Reading an Antibody Interface on a DUF2442 Domain Protein

An antibody that grips this site has to satisfy several kinds of chemistry at once. The surface mixes broad aromatic side chains, acids and bases lying close together, and stretches of loop whose exposed backbone can form hydrogen bonds. Grease alone would leave the charges and backbone groups unanswered, while charge alone would neglect the aromatic rings. Which demand dominates at each point, and how much room is there for a side chain?

The target is a DUF2442 domain-containing protein from Bacteroidota, and the sequence shown may be one domain of it. The structures and outcomes described here were all computed, none was measured, and whether any of these designs really binds is unknown. The binder is an antibody Fv with a heavy and a light chain, and residues are numbered sequentially along each chain as shown.

Target sequence: MGENTRAKDKGEKRKNHQKNVNLQVVTAKWIEGYKIQIGFNDVSQQLVDFGPYLATHSHPYIDPYKELDQFKTFHIDRGNLVWGEDWDMIFPTWKLHRGYL

Starting design, the first baseline: VH: EVQLVQSGAEVKKPGASVKVSCKASGYTSRSPILYWVRQAPGQGLEWIGEIIIYDGDTNFNEKFKSRATLTVDTSTSTAYLELSSLRSEDTAVYYCARGPRMRYWGQGTLVTVSS VL: DIQMTQSPSSLSASVGDRVTITCKASQNVNKYLAWFQQKPGKAPKGLIYSANKLQSGVPSRFSGSGSGTDFTLTISSLQPEDFATYYCQQEGSLPFTFGQGTKVEIK

This is the structural model for those sequences.
């Protein structure tokens, strides 16, 4: 009854033990709040919540993107999910791929 | 617009460690990735790794991951590469670079490893 | 790792010549390809990014083209200050990798 989860692995964790993959972000879609659905060149997807990170970190490079309108200005550049034309804010692709920062 | 100044040349014995510094000035609120690249004498360029200056997150070339440490001291705007267990093939000029597309480069630090 | 192979390894040319250097990636890197110039004793200098976009302050005689696996750097009319070694670099996948370099020498 209450098998609460099988969250067990709806396939989002497939092959995460493989090292040295050439990961690229290929799609990114804002969903809600600070959540972005991210697709990778290995055909995997992750829904990543940036809210906890933004709530616990402060730096002049990232603070403007705590405003939701500014957060939604992300784009993909050279296989990376970035904010700003000069990459003011960026996260390592392997962290995005694991689904949490 | 950004200037990167590196520490001076070093001579080390095999098995030792070296710590190269890279101090930034003229910095704006952009381009948070600082890269480390080396060039052995007469050879091409080799990417060692990178660090995101606002949170210290790193990515490494697997070749160096077990021996390289990247850090940033935000109070002095200085990044550091420490490379341990040095071997003669680590003899190289070590560069820091910054900005999207490695736009800004330090002057290089020659590290010589010889017995 | 994605291997980057440049051709030729070296070339001799005269001022005013058109120079073409090619770079081939072992895997698709989309347009994530940069070109650097390095003179002896100096740090590399960025010339081209995203395959065909000129870095600020770089003379318009430099141009880049290509996508996927095959890329070209062209210098339309070689100048005395262009004698240097040129490197391509892929930025699409970690670890970022460089070609072995092409030395452009005065004839």
């Amino acid at each position: 009854m209450g098998e609460n989860t099988r969250a067990k692995d709806k396939g989002e964790k497939r092959k995460n033990h493989q090292k040295n993959v050439n990961l690229q972000v290929v799609t990114a879609k804002w969903i809600e709040g600070y959540k972005i659905q991210i697709g990778f060149n290995d055909v995997s997807q992750q829904l990543v919540d940036f809210g906890p990170y933004l709530a616990t970190h402060s730096h002049p490079y990232i603070d403007p993107y705590k405003e939701l309108d500014q957060f939604k200005t992300f784009h993909i550049d050279r296989g990376n999910l970035v904010w700003g034309e000069d990459w003011d804010m960026i996260f390592p692709t392997w962290k995005l791929h694991r689904g949490y920062l | 617009e950004v200037q990167l100044v590196q520490s001076g040349a070093e001579v080390k014995k095999p098995g030792a460690s070296v710590k190269v510094s890279c101090k930034a000035s003229g910095y704006t609120s952009r381009s948070p990735i600082l890269y480390w690249v080396r060039q052995a004498p007469g050879q091409g360029l080799e990417w060692i790794g990178e660090i995101i200056i606002y949170d210290g997150d790193t990515n490494f070339n697997e070749k160096f991951k077990s021996r390289a440490t990247l850090t940033v001291d935000t109070s002095t705007s200085t990044a550091y590469l420490e490379l341990s267990s040095l071997r003669s093939e680590d003899t190289a000029v070590y560069y820091c670079a910054r900005g999207p597309r490695m736009r800004y480069w330090g002057q290089g630090t020659l590290v010589t490893v010889s017995s | 790792d994605i291997q980057m192979t440049q051709s030729p390894s070296s070339l001799s040319a005269s001022v005013g010549d058109r120079v073409t250097i090619t770079c081939k990636a072992s895997q698709n890197v989309n347009k994530y390809l940069a070109w650097f110039q390095q003179k002896p004793g100096k740090a590399p200098k960025g010339l081209i990014y995203s395959a065909n976009k000129l870095q600020s302050g770089v003379p318009s005689r430099f141009s880049g083209s290509g996508s996927g696996t095959d890329f070209t750097l062209t210098i339309s009319s070689l100048q005395p200050e262009d004698f240097a070694t040129y490197y391509c670099q892929q930025e699409g996948s970690l670890p970022f990798t460089f070609g072995q370099g092409t030395k452009v020498e005065i004839k």

The first candidate carried two mutations in the first heavy-chain loop, CDR-H1: heavy T28R/P32S. Thr28 had only grazed target Tyr61, while Pro32 lay against target Tyr61, Trp87 and Asp88. The pair was predicted to strengthen binding, and it became the new baseline. Arg28 made no steady contact, but Ser32 paired backbone to backbone with target Trp87, and its side chain hydrogen-bonded to the backbone of target Asp88. Those polar contacts probably helped, though the two mutations were not separated.

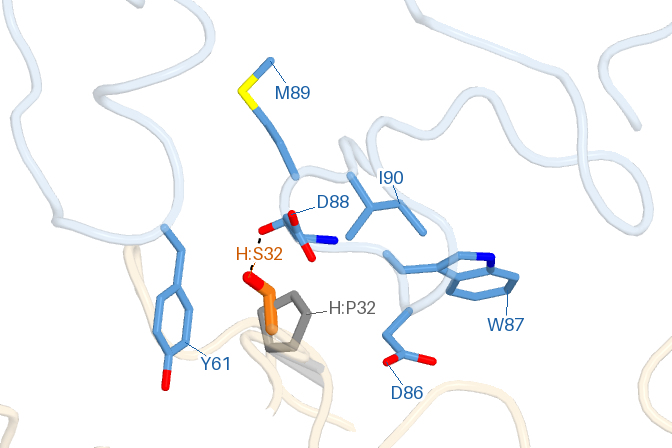
Close-up of heavy P32S, with the old side chain in gray, the new one in orange and target residues Tyr61, Asp86, Trp87, Asp88, Met89 and Ile90 in blue. Here and below, any dashes link polar atoms that lie close in one sampled model; the text follows the consensus of the predictions, so the two can differ.

The next candidate changed neighbors in CDR-H2, heavy I52Y/I53P. Ile52 rested on target Ile90 and Pro92, and Ile53 on target Tyr61, both nonpolar contacts. Predicted affinity fell sharply, and the baseline stayed. The model could not place this variant reliably, so its contacts cannot be read. Losing two greasy side chains from a partly greasy surface may have contributed, but the share of each mutation is unknown.

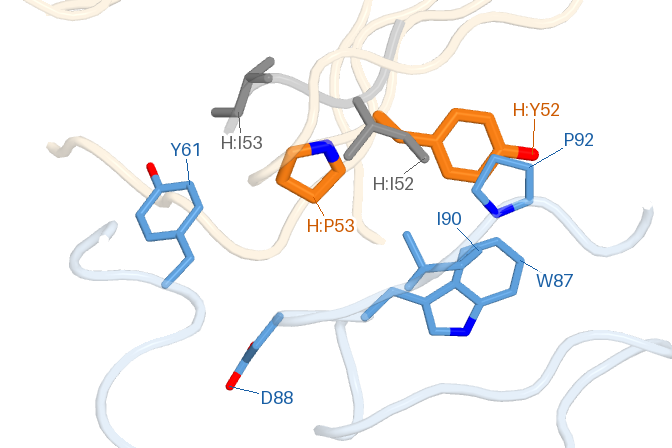
Close-up of heavy I52Y and I53P, laid onto the earlier design's pose, with target residues Tyr61, Trp87, Asp88, Ile90 and Pro92.

Attention moved to the light chain's CDR-L3 with light E91S. Glu91 formed a salt bridge with target Arg78 and lay against it. The candidate was expected to be a weaker binder, so the baseline was kept. The pose moved, and Ser91 hydrogen-bonded to target Glu3 instead. Serine is neutral and cannot replace a salt bridge, which is the likely reason for the loss.

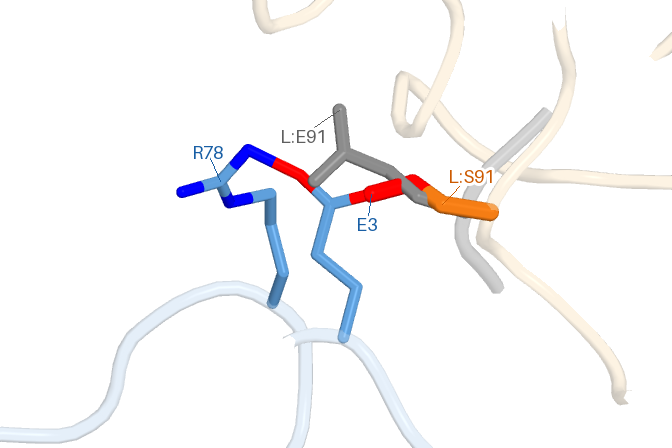
Close-up of light E91S, with target residues Glu3 and Arg78.

Heavy S32L returned to CDR-H1. In the baseline, Ser32 joined its backbone to that of target Trp87 and used its side chain to reach the backbone of target Asp88. The mutation was predicted to weaken binding by a large margin and was not carried forward. No dependable pose emerged. Leucine is bulkier and has no hydroxyl to form the side-chain hydrogen bond, a plausible cause.

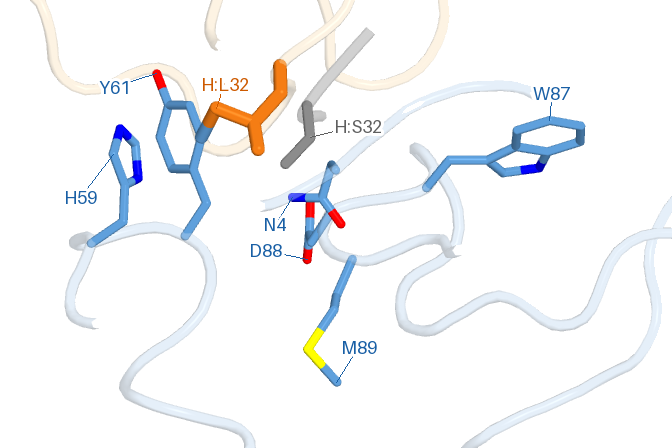
Close-up of heavy S32L, with target residues Asn4, His59, Tyr61, Trp87, Asp88 and Met89.

Light E91D kept the negative charge in CDR-L3 but shortened the side chain that had bridged to target Arg78. Predicted affinity rose, and this candidate became the baseline. Asp91 held both the salt bridge and the close contact with Arg78, and its backbone added a hydrogen bond to the same residue. That extra bond, gained as the pose moved, may account for the improvement.

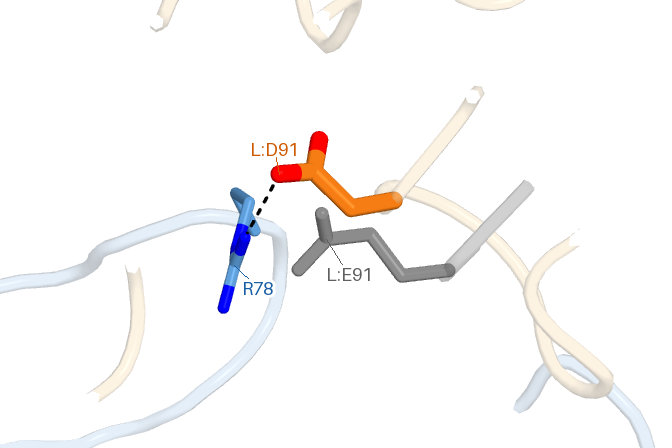
Close-up of light E91D, with target residue Arg78.

Heavy R30W replaced a charged CDR-H1 residue with a large aromatic one. Arg30 had hydrogen-bonded through its side chain to the backbone of target Pro60 and lain against target Tyr61 and Asp88. Predicted affinity dropped steeply, leaving the baseline unchanged. In a shifted pose, Trp30 only brushed Tyr61, and contacts made by heavy Ser31 and light Asp91 were lost. The missing positive charge near Asp88 was probably part of the cost.

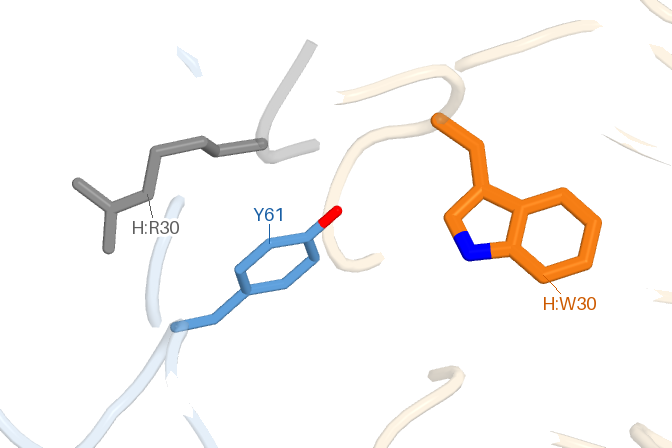
Close-up of heavy R30W, with the old binder laid onto the new pose and target residue Tyr61.

The following candidate joined mutations on both chains, heavy R98F and light Y32F. In CDR-H3, Arg98 hydrogen-bonded to target Tyr61; in CDR-L1, Tyr32 lay against target Arg78. The pair was expected to be a far weaker binder, and the baseline held. Without a trustworthy pose, the new contacts are unknown. Phenylalanine at heavy position 98 cannot make arginine's side-chain hydrogen bond, but this test alone could not assign the loss to either mutation.

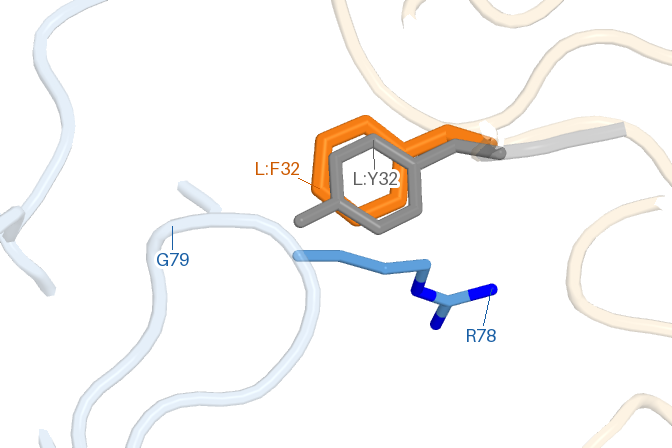
Close-up of light Y32F, laid onto the earlier design's pose, with target residues Arg78 and Gly79.

Heavy S32I put a branched, greasy side chain where Ser32 made its two backbone-directed hydrogen bonds, to target Trp87 and Asp88. It was predicted to diminish binding greatly, so Ser32 remained. Again the model offered no reliable placement. Like leucine, isoleucine is larger than serine and lacks its hydroxyl, which may explain the fall.

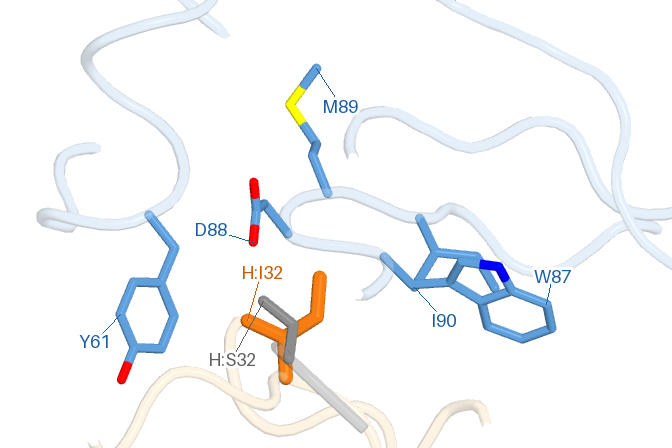
Close-up of heavy S32I, with target residues Tyr61, Trp87, Asp88, Met89 and Ile90.

Heavy R30T/N59S paired a CDR-H1 mutation with one in CDR-H2. Arg30 contacted target Pro60, Tyr61 and Asp88, whereas Asn59 merely skimmed target Glu3. Predicted affinity was lower, and the baseline stood. Thr30 kept only faint contact with target Trp87 and Asp88, while Ser59 settled against target Met1. Loss of arginine's charge and reach is a reasonable explanation, though the mutations were tested together.

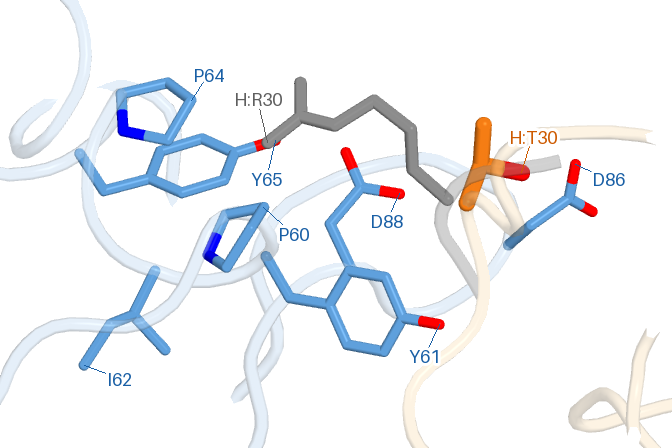
Close-up of heavy R30T, with target residues Pro60, Tyr61, Ile62, Pro64, Tyr65, Asp86 and Asp88.

Heavy S32P was then combined with light L94Y. Ser32 still held its hydrogen bonds to target Trp87 and Asp88, and Leu94, in CDR-L3, just reached target Asn22. The candidate was predicted to weaken binding severely and was set aside. Its pose was too uncertain to interpret. Proline cannot supply serine's side-chain hydrogen bond, but the contribution of Tyr94 remains unresolved.

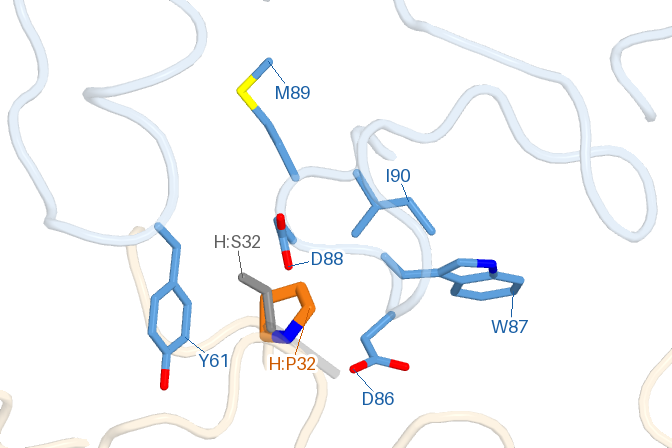
Close-up of heavy S32P, with target residues Tyr61, Asp86, Trp87, Asp88, Met89 and Ile90.

Heavy D55S removed a negative charge from CDR-H2, where Asp55 made only slight contact with target Tyr53. The candidate was expected to be a stronger binder and became the baseline. Ser55 had no steady target contact of its own. Elsewhere, the side chain of heavy Ser32 now hydrogen-bonded to the backbone of target Trp87. The contacts do not clearly explain the gain.

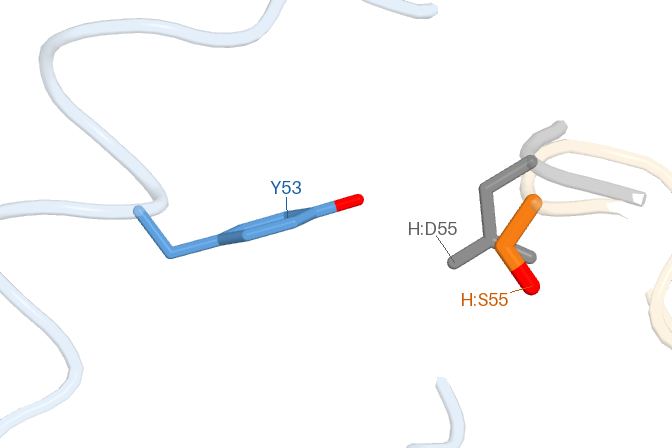
Close-up of heavy D55S, with target residue Tyr53.

In CDR-H3, heavy P100S tested a small polar residue. Pro100 formed a backbone hydrogen bond to target Arg78 and lay against target Asp86 and Trp87. Predicted affinity was essentially unchanged, so the baseline was retained. Ser100 kept those contacts and added hydrogen bonds to Asp86, but the pose moved, light Asp91 and Gly92 lost backbone hydrogen bonds, and heavy Arg101 came near Arg78, which is also positive. These gains and losses may have offset one another.

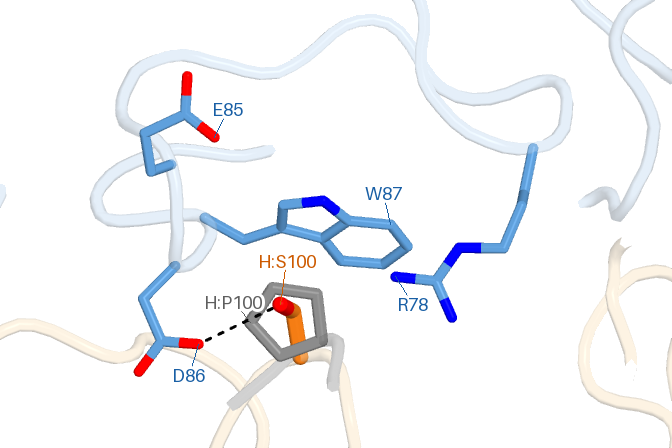
Close-up of heavy P100S, with target residues Arg78, Glu85, Asp86 and Trp87.

Light Y32F now appeared alone. Tyr32 lay against target Arg78, and the mutation removed only its hydroxyl. Binding was predicted to hold about level, and the baseline was not replaced. Phe32 kept the contact with Arg78, suggesting that the ring matters more than the hydroxyl. This also makes heavy R98F the likelier source of the earlier pair's large loss, although the baseline had since changed.

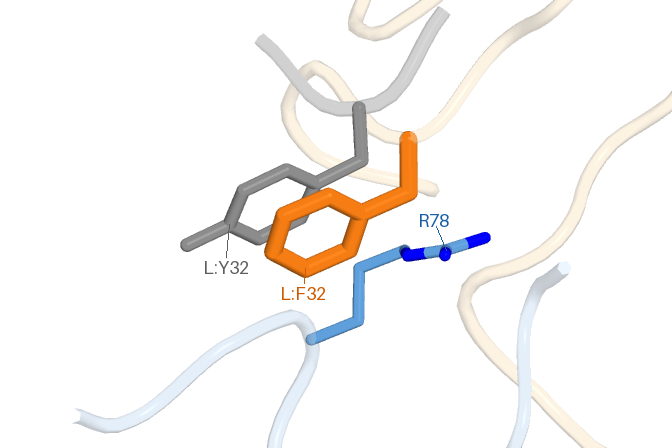
Close-up of light Y32F, with target residue Arg78.

Heavy S31Y/Y54A enlarged one residue and cut back another. Ser31, in CDR-H1, contacted target Asp86 and hydrogen-bonded to its backbone. Tyr54, in CDR-H2, lay against target His59, Tyr61, Ile62 and Met89 and hydrogen-bonded to the backbone of Ile90. Predicted affinity fell heavily, and the baseline survived. Ala54 only grazed Ile62, while Tyr31 made a backbone hydrogen bond to Tyr61. Losing the large Tyr54 ring probably hurt, but the pair cannot be divided.

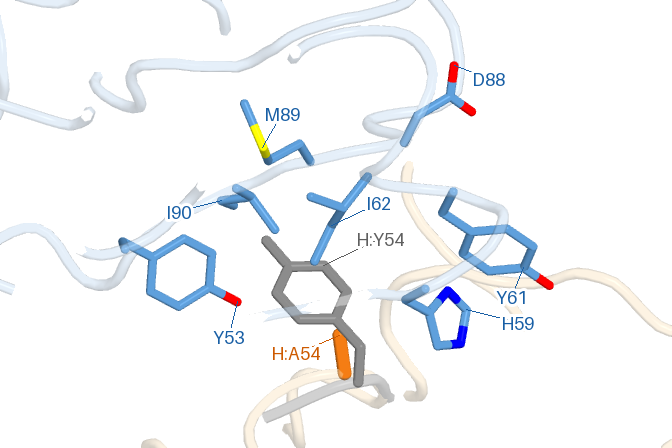
Close-up of heavy Y54A, with target residues Tyr53, His59, Tyr61, Ile62, Asp88, Met89 and Ile90.

Heavy P100W tried a bulky aromatic residue where Pro100 bonded to target Arg78 through its backbone and touched target Asp86 and Trp87. It was predicted to weaken binding greatly and was not kept. Trp100 lay against target Glu85 and Asp86, but the backbone hydrogen bond and the Trp87 contact were gone. Since the smaller serine had been tolerated here, excess size is the likely problem.

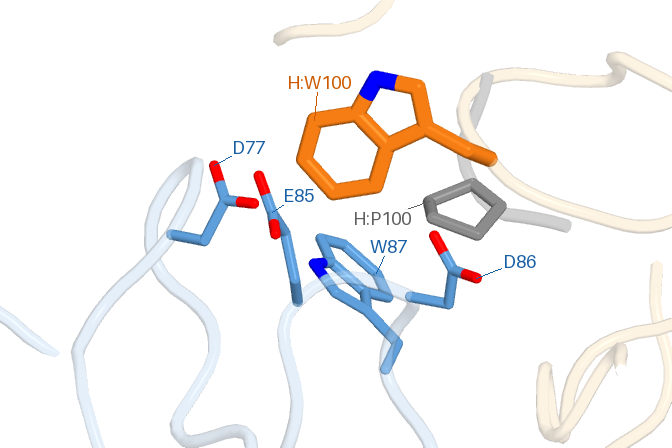
Close-up of heavy P100W, with the old binder laid onto the new pose and target residues Asp77, Glu85, Asp86 and Trp87.

Heavy S32W placed a large aromatic ring at a position where Ser32 bonded to target Trp87 through both its backbone and its side chain. The result was a much lower predicted affinity, and Ser32 stayed. No pose was reliable enough to show what Trp32 touched. Its bulk, so much greater than serine's, is a plausible cause.

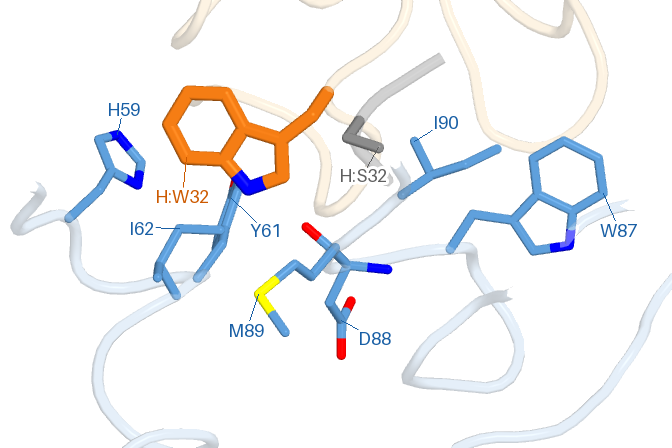
Close-up of heavy S32W, with target residues His59, Tyr61, Ile62, Trp87, Asp88, Met89 and Ile90.

Light S93P altered CDR-L3 at a residue with only marginal contact to target Asn22. The candidate was predicted to bind about as well as the baseline, which was retained. Pro93 made the same faint contact, though neighboring Gly92 lost its backbone hydrogen bond to target Gln24. The little that Ser93 contributed fits the small effect.

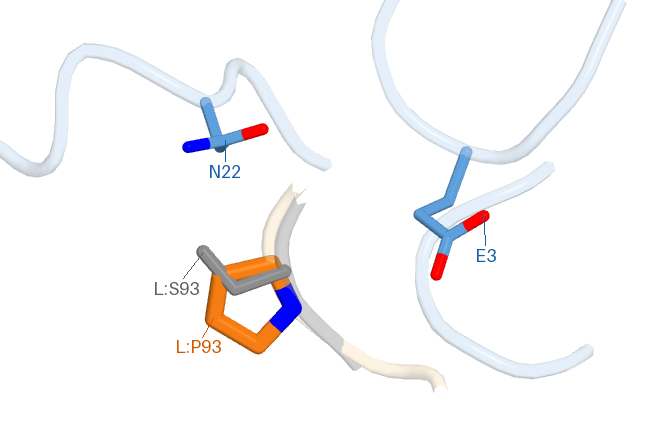
Close-up of light S93P, with the old binder laid onto the new pose and target residues Glu3 and Asn22.

Heavy S31D/R101A changed two residues near the same acid. Ser31 hydrogen-bonded to the backbone of target Asp86; Arg101, in CDR-H3, formed a salt bridge with Asp86 and hydrogen-bonded to the backbone of target Glu85. Predicted affinity fell by a wide margin, and the baseline was unchanged. Asp31 brought a second negative charge near Asp86, and Ala101 only skimmed Arg78. Heavy Arg103 formed a new salt bridge with Asp86, but several backbone hydrogen bonds vanished. The altered charge balance probably hurt, with the two contributions unseparated.

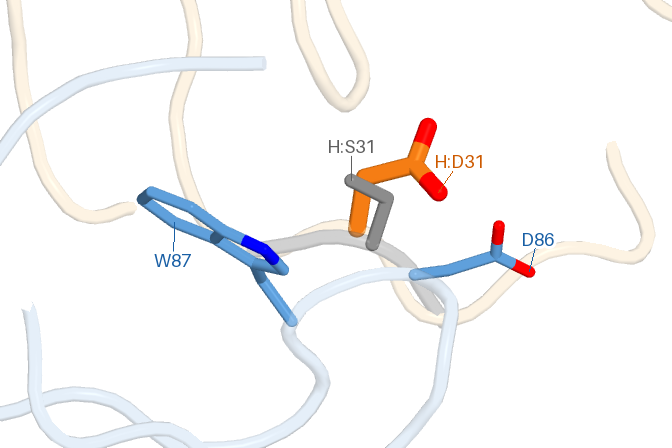
Close-up of heavy S31D, with target residues Asp86 and Trp87.

The best design overall was therefore the baseline set by heavy D55S, which also carries heavy T28R, heavy P32S and light E91D. It is expected to be a far stronger binder than the starting design.

Final design: VH: EVQLVQSGAEVKKPGASVKVSCKASGYRSRSSILYWVRQAPGQGLEWIGEIIIYSGDTNFNEKFKSRATLTVDTSTSTAYLELSSLRSEDTAVYYCARGPRMRYWGQGTLVTVSS VL: DIQMTQSPSSLSASVGDRVTITCKASQNVNKYLAWFQQKPGKAPKGLIYSANKLQSGVPSRFSGSGSGTDFTLTISSLQPEDFATYYCQQDGSLPFTFGQGTKVEIK

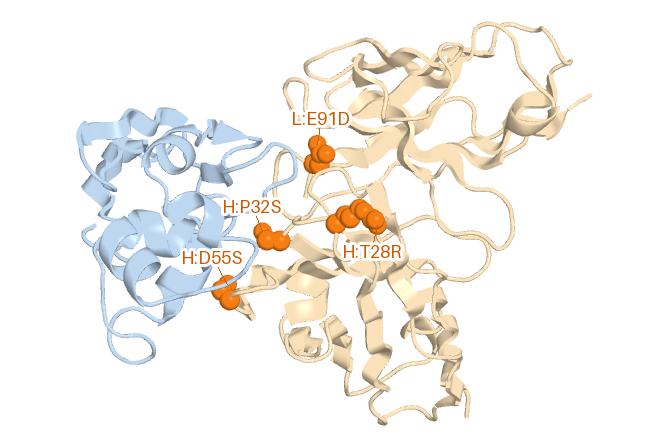
The whole final complex, with the target in pale blue, the binder in pale orange and the side chains that differ from the start as orange spheres.

What this target wants, as far as the predictions show, is a close match of charge and size. They favor a small serine at heavy position 32, facing target Trp87; leucine, isoleucine and tryptophan each did far worse there, as did proline when paired with light L94Y. They favor arginine at heavy position 30, near target Tyr61 and Asp88, and a short acid at light position 91, against target Arg78, where aspartate outranked glutamate and neutral serine fell behind. An aromatic ring suits light position 32, with or without its hydroxyl. Heavy position 100 accepts proline or serine but not bulky tryptophan, and heavy position 55 does better with serine than aspartate.

Other lessons are less certain because mutations came together. The predictions favor keeping Tyr54, Arg98, Arg101 and the Ile52 and Ile53 pair on the heavy chain, along with a small, uncharged Ser31 beside target Asp86. Above all, they advise against bulk at heavy positions 32 and 100, and against giving up the charges that face Arg78 and Asp88.